# Nanobody replacements against yeast YOR238W

The target was the uncharacterized protein YOR238W from Saccharomyces cerevisiae.

Target sequence: MDEKVELILVPCHSIWKSSSHPSDNSVNLGQLPEYWHLAPFQYEGNDHLAFIKHGLTAIKLLLQRFDTATVIFSGSQTKKEAGAISEAQSYYFLFEKLIRYVMSNDNIDVPNFDNELRLLLKEVKNLLSSQNVNVDELFYGGSITTEEFSLDSFDNLIYSIYRFEEVNKKFPQKITIIGFAFKMPRFISCHAKAIDYPQSNITYIGIDPKPANYNQTQLSKYYDDLVQMEDKNALSLFSSDWYATKDRLLTKKRSRNPFNRTAPYAQNIFCKENGKRIEGIEDDEEYFETKIKCKMPWSSPRQ

Starting nanobody, numbered sequentially: QLQLVESGGGLVQAGGSLRLSCTASGFDSAMGWFRQGPGKEREFVASISWSGGSTYYADSVKGRFTISRDNAKNTLYLQMNSLKSEDTAVYYCAAGEWYSDLSYDYWGKGTRVTVSS

Predicted complex (target, then binder):
């Protein structure tokens, strides 16, 4: 009956440690940085709280669009120290735990959540209650799922499109990406264009990290540094390597696959028949013009 | 390839001080120190931004440890003062580059710090 047409995509950025136990008898809901496998740069901005905001925003949108949307958490088994669990699966476990927690408790004032996250959690609880949501149907009924093979942001987009088709038997007509605001240009101006996804059909909702107790000068410097590093380490690289098939981006992609995962999406033109990725595209503009433009299932009709 | 090499570990009496160093090629991002005590998981100690202007510390070390970096020498430091027996651990240097899908690329092999009573 329901016709799924919208992909709500959450690119994942870390792995939640479900087995971590608070010493103070509180419950692990991802609220402390030690509950995550964080990189050094993810502590200053409380990035783990942004991860929770991204997922809760996705669930909020799903509750408002339940009949037509599918949420996909996207991220692979990228951290050797975490074992054979993907970023996407860890998010799925965390958000199921968090939603069941808010449905089981009148007081949902989670310690160490910031004010924005507390308000968002209340909004989600109100939607769950007013719609009398069956949590088993929400999580096990196909409305929320995972994409577990992505090794970079290009993969997050293209693999989630194919995962959406695998689950719903059609490609998404509309995409909403929920991630860091400073990363929007790489998704919209690089990735979506590189695969010929119509610009009018894709929306980006950005939620940045937020350092605690910074004054305005410290905040400005923090966000300036984020934008500078995004440009240096990602945006400028993708501008000259659209499909992440060569040079620095390919090397980084390979280093994120310690468990040698191979994506199973048979129709994905960026994978060979044996499941291995296409590498070494020399002329990205020529590749786009000859292989991609007006040739993807989601391409706009010729004008 | 990025290589991270820690040094400066050793045996020290409680209340004493040590300074750890980590040299790296390709010093492009935030860096940090982590540690793993006997029978414990690896835990965060401190991090420092690419510019060196922003630092973050675990609660257990605030006020005692100072992270710093010298980008001209490609070197990260951890000054550890007022050391306690609980600080006994293997200390690891870590580095990574900021973009959406990378948390960090590299870890050093670690340097052992033992704090005796």
């Amino acid at each position: 009956m329901d016709e799924k047409v919208e992909l709500i995509l959450v690119p994942c950025h870390s792995i939640w440690k479900s087995s971590s136990h608070p010493s103070d008898n509180s419950v692990n809901l991802g609220q402390l940085p030690e509950y995550w496998h964080l990189a050094p740069f993810q502590y200053e901005g409380n990035d783990h709280l942004a991860f929770i905001k991204h997922g809760l925003t996705a669930i909020k949108l799903l509750l408002q669009r339940f009949d037509t949307a599918t949420v996909i958490f996207s991220g692979s088994q990228t951290k050797k120290e975490a074992g054979a669990i993907s970023e996407a699966q860890s998010y799925y476990f965390l958000f199921e735990k968090l939603i069941r927690y808010v449905m089981s408790n009148d007081n949902i004032d989670v310690p160490n959540f910031d004010n924005e996250l507390r308000l968002l959690l209340k909004e989600v609880k109100n939607l769950l209650s007013s719609q009398n949501v069956n949590v088993d149907e929400l999580f096990y009924g196909g409305s929320i799922t995972t994409e577990e093979f992505s090794l970079d942001s290009f993969d997050n987009l293209i693999y989630s499109i194919y995962r959406f088709e695998e689950v719903n038997k059609k490609f998404p007509q509309k995409i909403t990406i929920i991630g860091f605001a400073f990363k929007m240009p790489r998704f919209i101006s690089c990735h979506a264009k590189a695969i010929d996804y119509p610009q009018s059909n894709i929306t980006y909702i950005g939620i940045d990290p937020k350092p605690a107790n910074y004054n305005q000068t410290q905040l400005s410097k923090y966000y300036d540094d984020l934008v500078q590093m995004e440009d240096k380490n990602a945006l400028s690289l993708f501008s000259s390597d659209w499909y992440a098939t060569k040079d620095r981006l390919l090397t980084k992609k390979r280093s994120r696959n310690p468990f040698n995962r191979t994506a199973p999406y048979a129709q994905n033109i960026f994978c060979k028949e044996n499941g291995k990725r296409i590498e070494g595209i020399e002329d990205d503009e020529e590749y786009f013009e000859t292989k991609i433009k007006c040739k993807m299932p989601w391409s706009s009709p010729r004008q | 390839q990025l290589q991270l090499v820690e040094s400066g570990g050793g045996l020290v009496q409680a209340g004493g001080s040590l300074r750890l160093s980590c040299t790296a090629s390709g010093f492009d991002s935030a860096m940090g120190w982590f540690r793993q005590g006997p029978g414990k998981e690896r835990e965060f100690v401190a991090s420092i931004s690419w510019s060196g202007g922003s630092t973050y510390y675990a609660d257990s070390v605030k006020g005692r440890f100072t992270i710093s970096r010298d980008n001209a020498k490609n070197t990260l430091y951890l000054q550890m003062n007022s050391l306690k027996s609980e600080d006994t651990a293997v200390y690891y240097c870590a580095a990574g580059e900021w973009y959406s899908d990378l948390s960090y690329d590299y870890w050093g092999k670690g340097t052992r710090v033992t704090v005796s009573s």

All structures and binding effects here were computed, so read them as predictions rather than measurements.

## Round 1: F27S/S29Y/Y106H

The binder's Phe27, Ser29 and Tyr106 had no lasting contact with the target. Replacing all three was predicted to be harmless but brought no gain, so the starting design remained the incumbent. The new side chains did not engage the target either, which probably explains the tie.

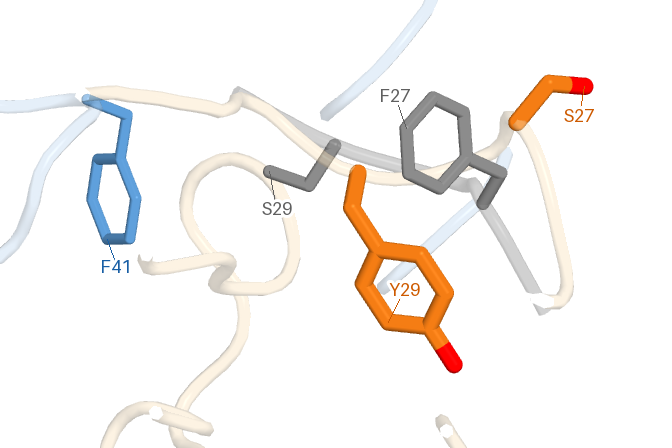
S29Y and F27S with target Phe41, showing old side chains in gray, new ones in orange and target residues in blue. These views use one predicted model apiece and draw its polar contacts as dashes; the text goes by what most predictions agree on, which may be fewer bonds.

## Round 2: F27S/S29Y/S54T

The same replacements at 27 and 29 accompanied one at Ser54, which hydrogen-bonded to target Glu44. Predicted affinity held level, and the incumbent stayed. Thr54 rested against target Glu44 and Tyr214 without that bond, perhaps an even trade of polar contact for packing.

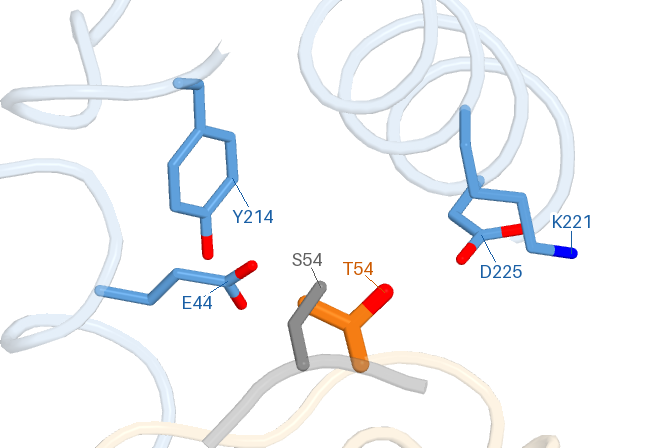
S54T with target Glu44, Tyr214, Lys221 and Asp225.

## Round 3: F27S/S29Y/S47T

Here the pair was combined with a replacement of Ser47, which lay against target Pro40. Computed binding hardly moved, and nothing was kept. Thr47 added a hydrogen bond to the Pro40 backbone, but binder Phe34 lost touch with that proline, possibly offsetting it.

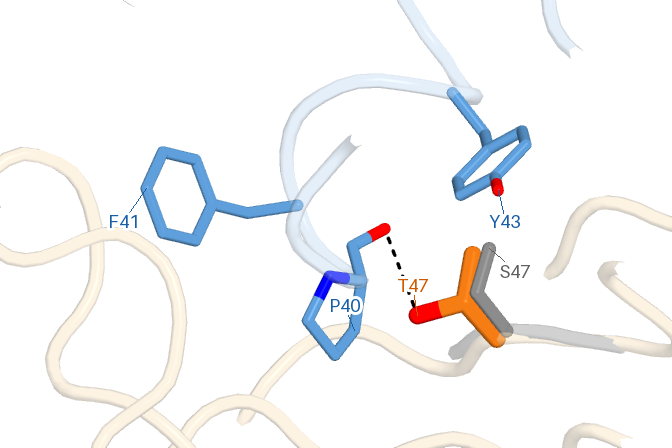
S47T with target Pro40, Phe41 and Tyr43.

## Round 4: F27S/S29Y/W98Y

The pair's next companion was at Trp98, in the binder's CDR3 loop, which touched target Phe41, Asp225, Leu226 and Met229. Predicted affinity rose, and all three replacements entered the incumbent.

Tyr98 retained the Phe41 and Met229 contacts, and its backbone hydrogen-bonded to target Asn233. Since F27S/S29Y had brought no gain in other combinations, W98Y was the likeliest contributor, though it was not tested alone. A smaller ring may have let the loop settle more comfortably.

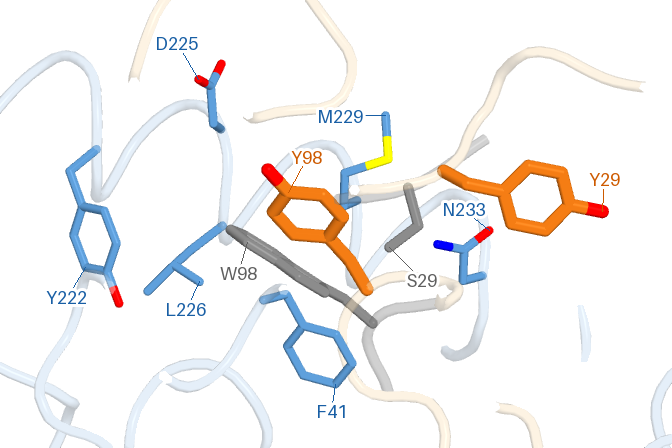
W98Y and S29Y with target residues including Phe41, Met229 and Asn233.

## Round 5: W50Y/E97D

Binder Trp50 leaned on target Met229, while Glu97 touched target Asn233 and formed salt bridges with Arg248 and Lys252. The replacements were predicted to be tolerated, without displacing the incumbent.

Tyr50 gained a hydrogen bond to target Gln228, and the shorter Asp97 kept the Lys252 bridge but lost Arg248. The pose also shifted, costing binder Tyr99 some hydrophobic packing, so gains and losses may have balanced.

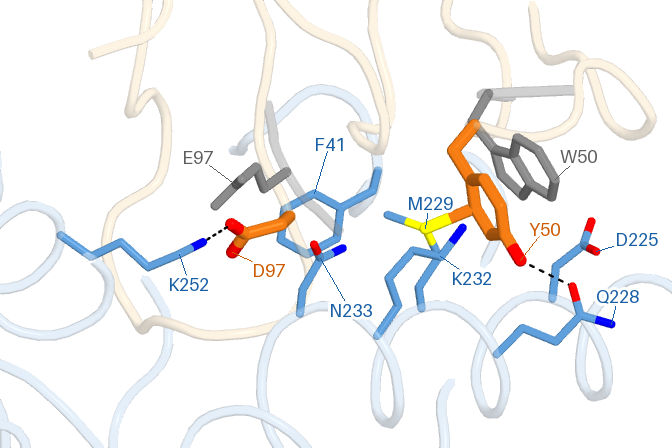
E97D and W50Y with target residues including Gln228, Met229, Asn233 and Lys252.

## Round 6: G26T/Y98W

Binder Gly26 had no consistent partner, whereas Tyr98 contacted target Phe41, Met229 and Asn233. Computed binding went down, and the pair was dropped.

Thr26 found no partner either. Trp98 kept the tyrosine's contacts and also reached target Tyr222, Asp225 and Leu226, so lost contacts could not explain the decline. Together with round 4, this suggested that tryptophan's bulk suited the site poorly even though it touched more of the target.

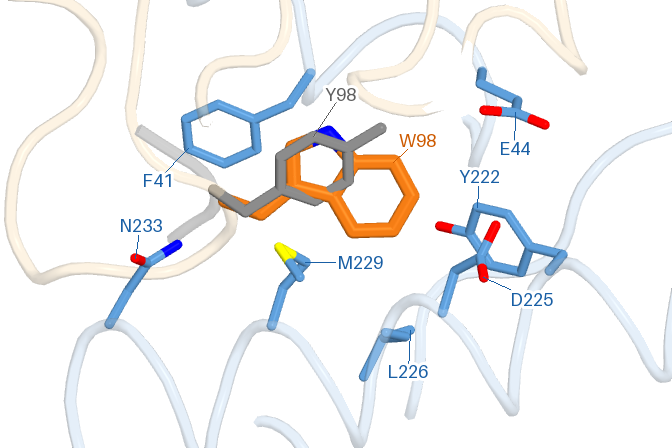
Y98W with target residues including Phe41, Tyr222, Asp225, Leu226 and Met229.

## Round 7: S54R/S103D

Binder Ser54 hydrogen-bonded to target Glu44, and Ser103 only grazed target Thr78. The variant was superior by the score and became the incumbent.

Arg54 formed salt bridges with target Glu44 and Asp225 and lay against Tyr222. Asp103 made only glancing contacts, including with target Lys79 and Arg256. A long, positive side chain spanning two acids was the clearest explanation, but an acid near those basic residues may also have helped, and the two effects were not separated.

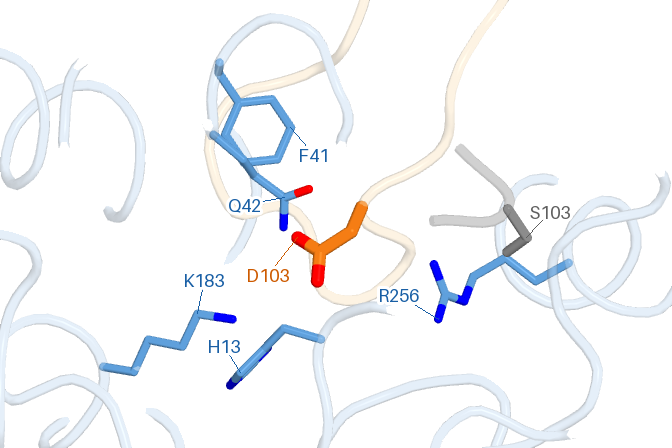
S103D, with the old binder overlaid on the new pose, beside target His13, Phe41, Gln42, Lys183 and Arg256.

## Round 8: R54Q/Y98W/D103S

In the incumbent, Arg54 bridged the two target acids, Tyr98 sat against target Phe41 and Met229, and Asp103 skimmed the surface. Predicted affinity fell with these replacements, and none was retained.

Neutral Gln54 touched only target Tyr214, Trp98 again spread onto target Tyr222 and Leu226, and Ser103 hydrogen-bonded to target Arg256. The missing salt bridges and the return of tryptophan were both plausible causes.

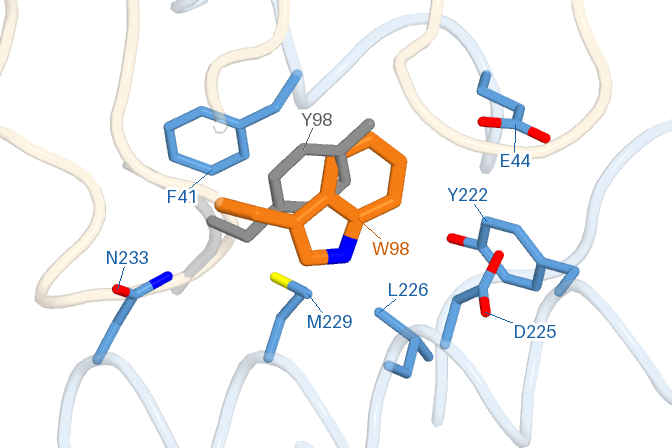
Y98W with target residues including Phe41, Tyr222, Leu226, Met229 and Asn233.

## Round 9: S47Y/Y104M

Binder Ser47 touched target Pro40, while Tyr104 had no stable contact. The result was level with the incumbent by the score and was set aside.

Tyr47 covered target Pro40, Phe41 and Glu44, hydrogen-bonding to the last, and Met104 met target Lys252. Meanwhile, binder Tyr99 lost its packing against target Phe180 and Lys183, which may have cancelled the benefit.

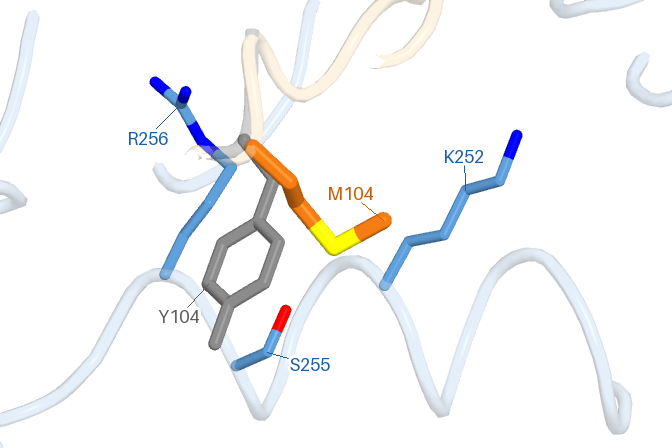
Y104M with target Lys252, Ser255 and Arg256.

## Round 10: A30F/D101Q

Binder Ala30 touched target Pro40 and Phe41. Asp101 nestled against target Asp152 and Ser153, hydrogen-bonded to the serine's side chain and backbone, and formed a salt bridge with Arg186. The pair was predicted to be severely damaging and was discarded.

Phe30 reached the same partners as alanine. Gln101 found hydrogen bonds to target Cys12, His13, Asn156 and Lys183, but gave up the Ser153 bonds and the Arg186 bridge. The backbone bond from binder Tyr98 to target Asn233 also vanished. The site probably preferred a short, charged side chain, although crowding by Phe30 could have contributed.

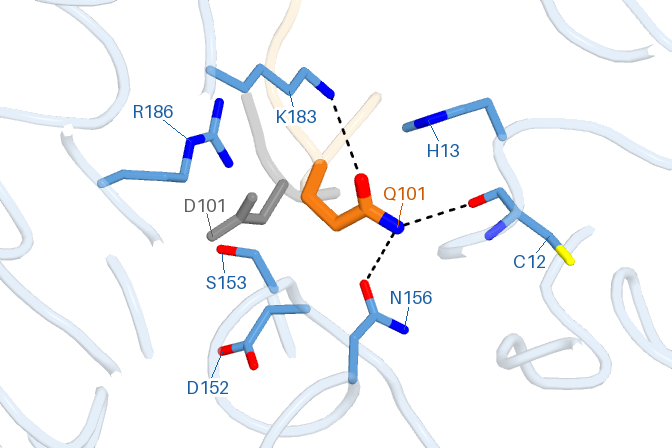
D101Q with target residues including His13, Ser153, Asn156, Lys183 and Arg186.

## Round 11: Y98P

Binder Tyr98 lay against target Phe41 and Met229, with its backbone bonded to Asn233. Proline was predicted to be harmless, though the incumbent kept its place. Pro98 preserved all those contacts, suggesting that a compact nonpolar ring was sufficient and aromaticity was unnecessary.

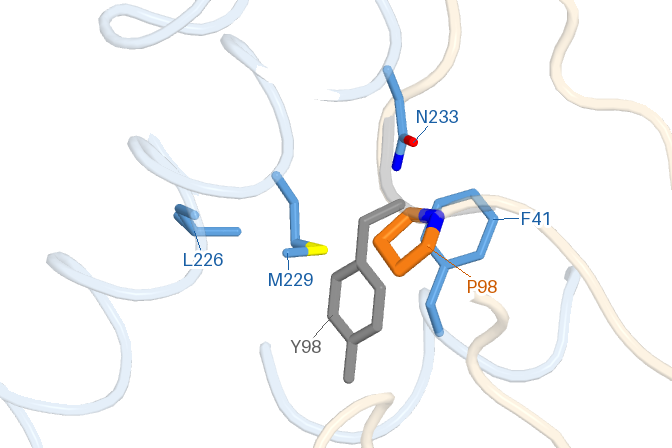
Y98P with target Phe41, Leu226, Met229 and Asn233.

## Round 12: S47Y/Y98P/Y104M

This round combined the replacements of rounds 9 and 11. Beforehand, Ser47 touched target Pro40, Tyr98 engaged target Phe41, Met229 and Asn233, and Tyr104 lacked a regular partner. Computed binding went up slightly, and all three were carried forward.

Tyr47 covered target Pro40, Phe41 and Glu44, and Pro98 held the contacts of the tyrosine it replaced. Met104 now settled on target Ala39, Pro40 and Phe41, rather than on Lys252 as in round 9. Proline may have shaped the loop so that methionine faced this nonpolar patch, though so small a gain is thin evidence.

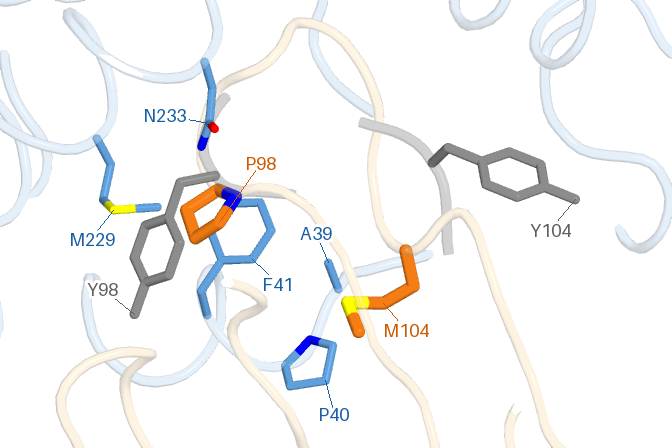
Y104M and Y98P, with the old binder overlaid on the new pose, beside target Ala39, Pro40, Phe41, Met229 and Asn233.

## Round 13: Y56I/E97T

Binder Tyr56 rested on target Tyr43 and Glu44, while Glu97 touched target Asn233 and paired with Lys252. Predicted affinity was essentially unchanged, so the incumbent stood.

Ile56 contacted target Glu44 and Tyr214, and Thr97 merely brushed target Phe41 and Asn233. The Lys252 salt bridge appeared dispensable, or was compensated by gains such as a hydrogen bond from binder Tyr47 to target Glu44.

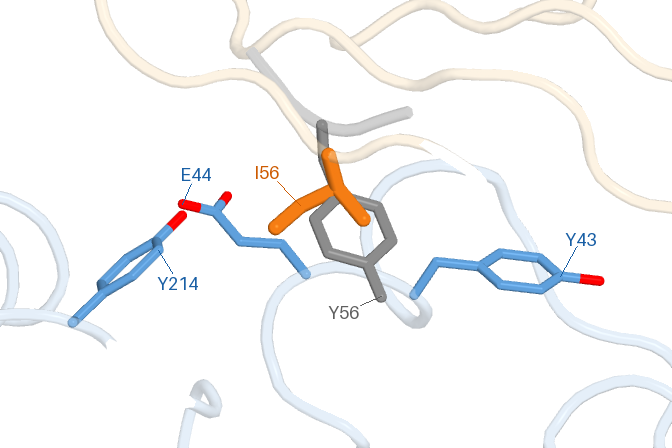
Y56I with target Tyr43, Glu44 and Tyr214.

## Round 14: E97Q/Y99K

Binder Glu97 still paired with target Lys252. Tyr99 sat among target Phe41, Phe182, Lys183 and Leu226 and hydrogen-bonded to Asp47. The variant was far inferior by the score and was rejected.

Gln97 hydrogen-bonded to Lys252, while Lys99 kept some hydrophobic contacts but lost Asp47 and Lys183. Binder Pro98 also lost its backbone bond to target Asn233. Because removing the charge at 97 had been tolerated in round 13, Y99K was the stronger suspect. It put a flexible cation where a ring had fitted among largely nonpolar neighbors.

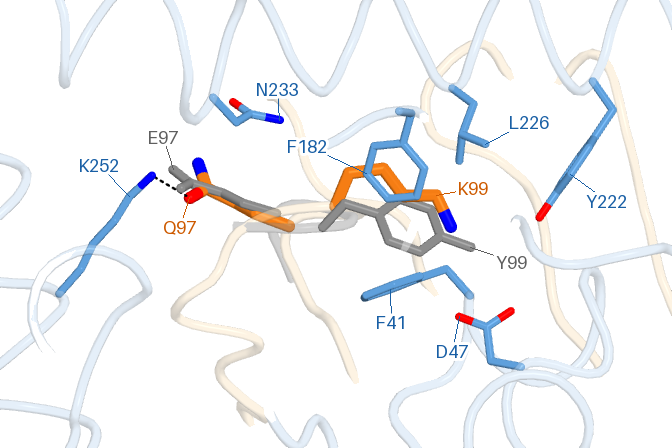
Y99K and E97Q with target residues including Phe41, Asp47, Phe182, Leu226 and Lys252.

## The final design: F27S/S29Y/S47Y/S54R/W98P/S103D/Y104M

The round 12 design was the best overall. Its predicted binding was far superior to that of the starting nanobody, with moderate confidence in the modeled interface.

Final sequence: QLQLVESGGGLVQAGGSLRLSCTASGSDYAMGWFRQGPGKEREFVAYISWSGGRTYYADSVKGRFTISRDNAKNTLYLQMNSLKSEDTAVYYCAAGEPYSDLDMDYWGKGTRVTVSS

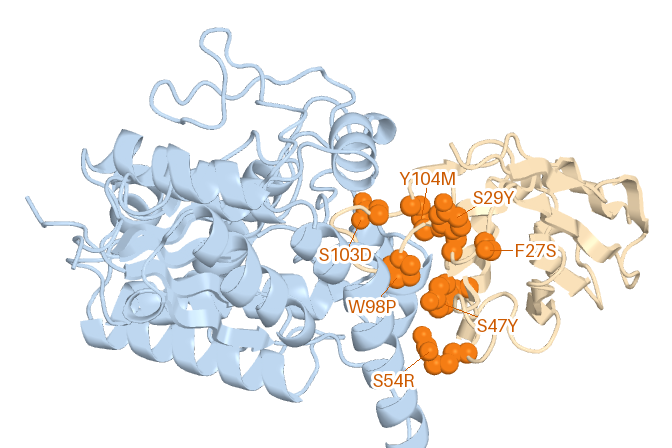
The final complex, with the target in pale blue, the binder in pale orange and side chains that differ from the start as orange spheres.

## What this target wants from a binder

The predictions favored a CDR3 loop anchored by an aromatic Tyr99, reaching target Phe41, Phe182 and Asp47, and a short, acidic Asp101, engaging target Ser153 and Arg186. At binder position 98, tyrosine or proline suited target Phe41 and Met229 while allowing a backbone bond to Asn233.

Around that core, they favored complementary charges, with Arg54 between target Glu44 and Asp225 and Asp103 near target Lys79. The binder's Phe34, Phe44, Tyr47 and Met104 supplied aromatic and nonpolar cover for the target's Ala39 to Tyr43 stretch, although the last two helped only slightly and only alongside Pro98. Binder positions 27, 29, 50, 56, 97 and 106 appeared more permissive.

The predictions argued against tryptophan at 98 and, most strongly, against the combinations that put lysine at 99 or paired a neutral residue at 101 with a bulky one at 30. Each of those warnings rested on grouped replacements, and extra contacts alone were a poor guide to predicted affinity.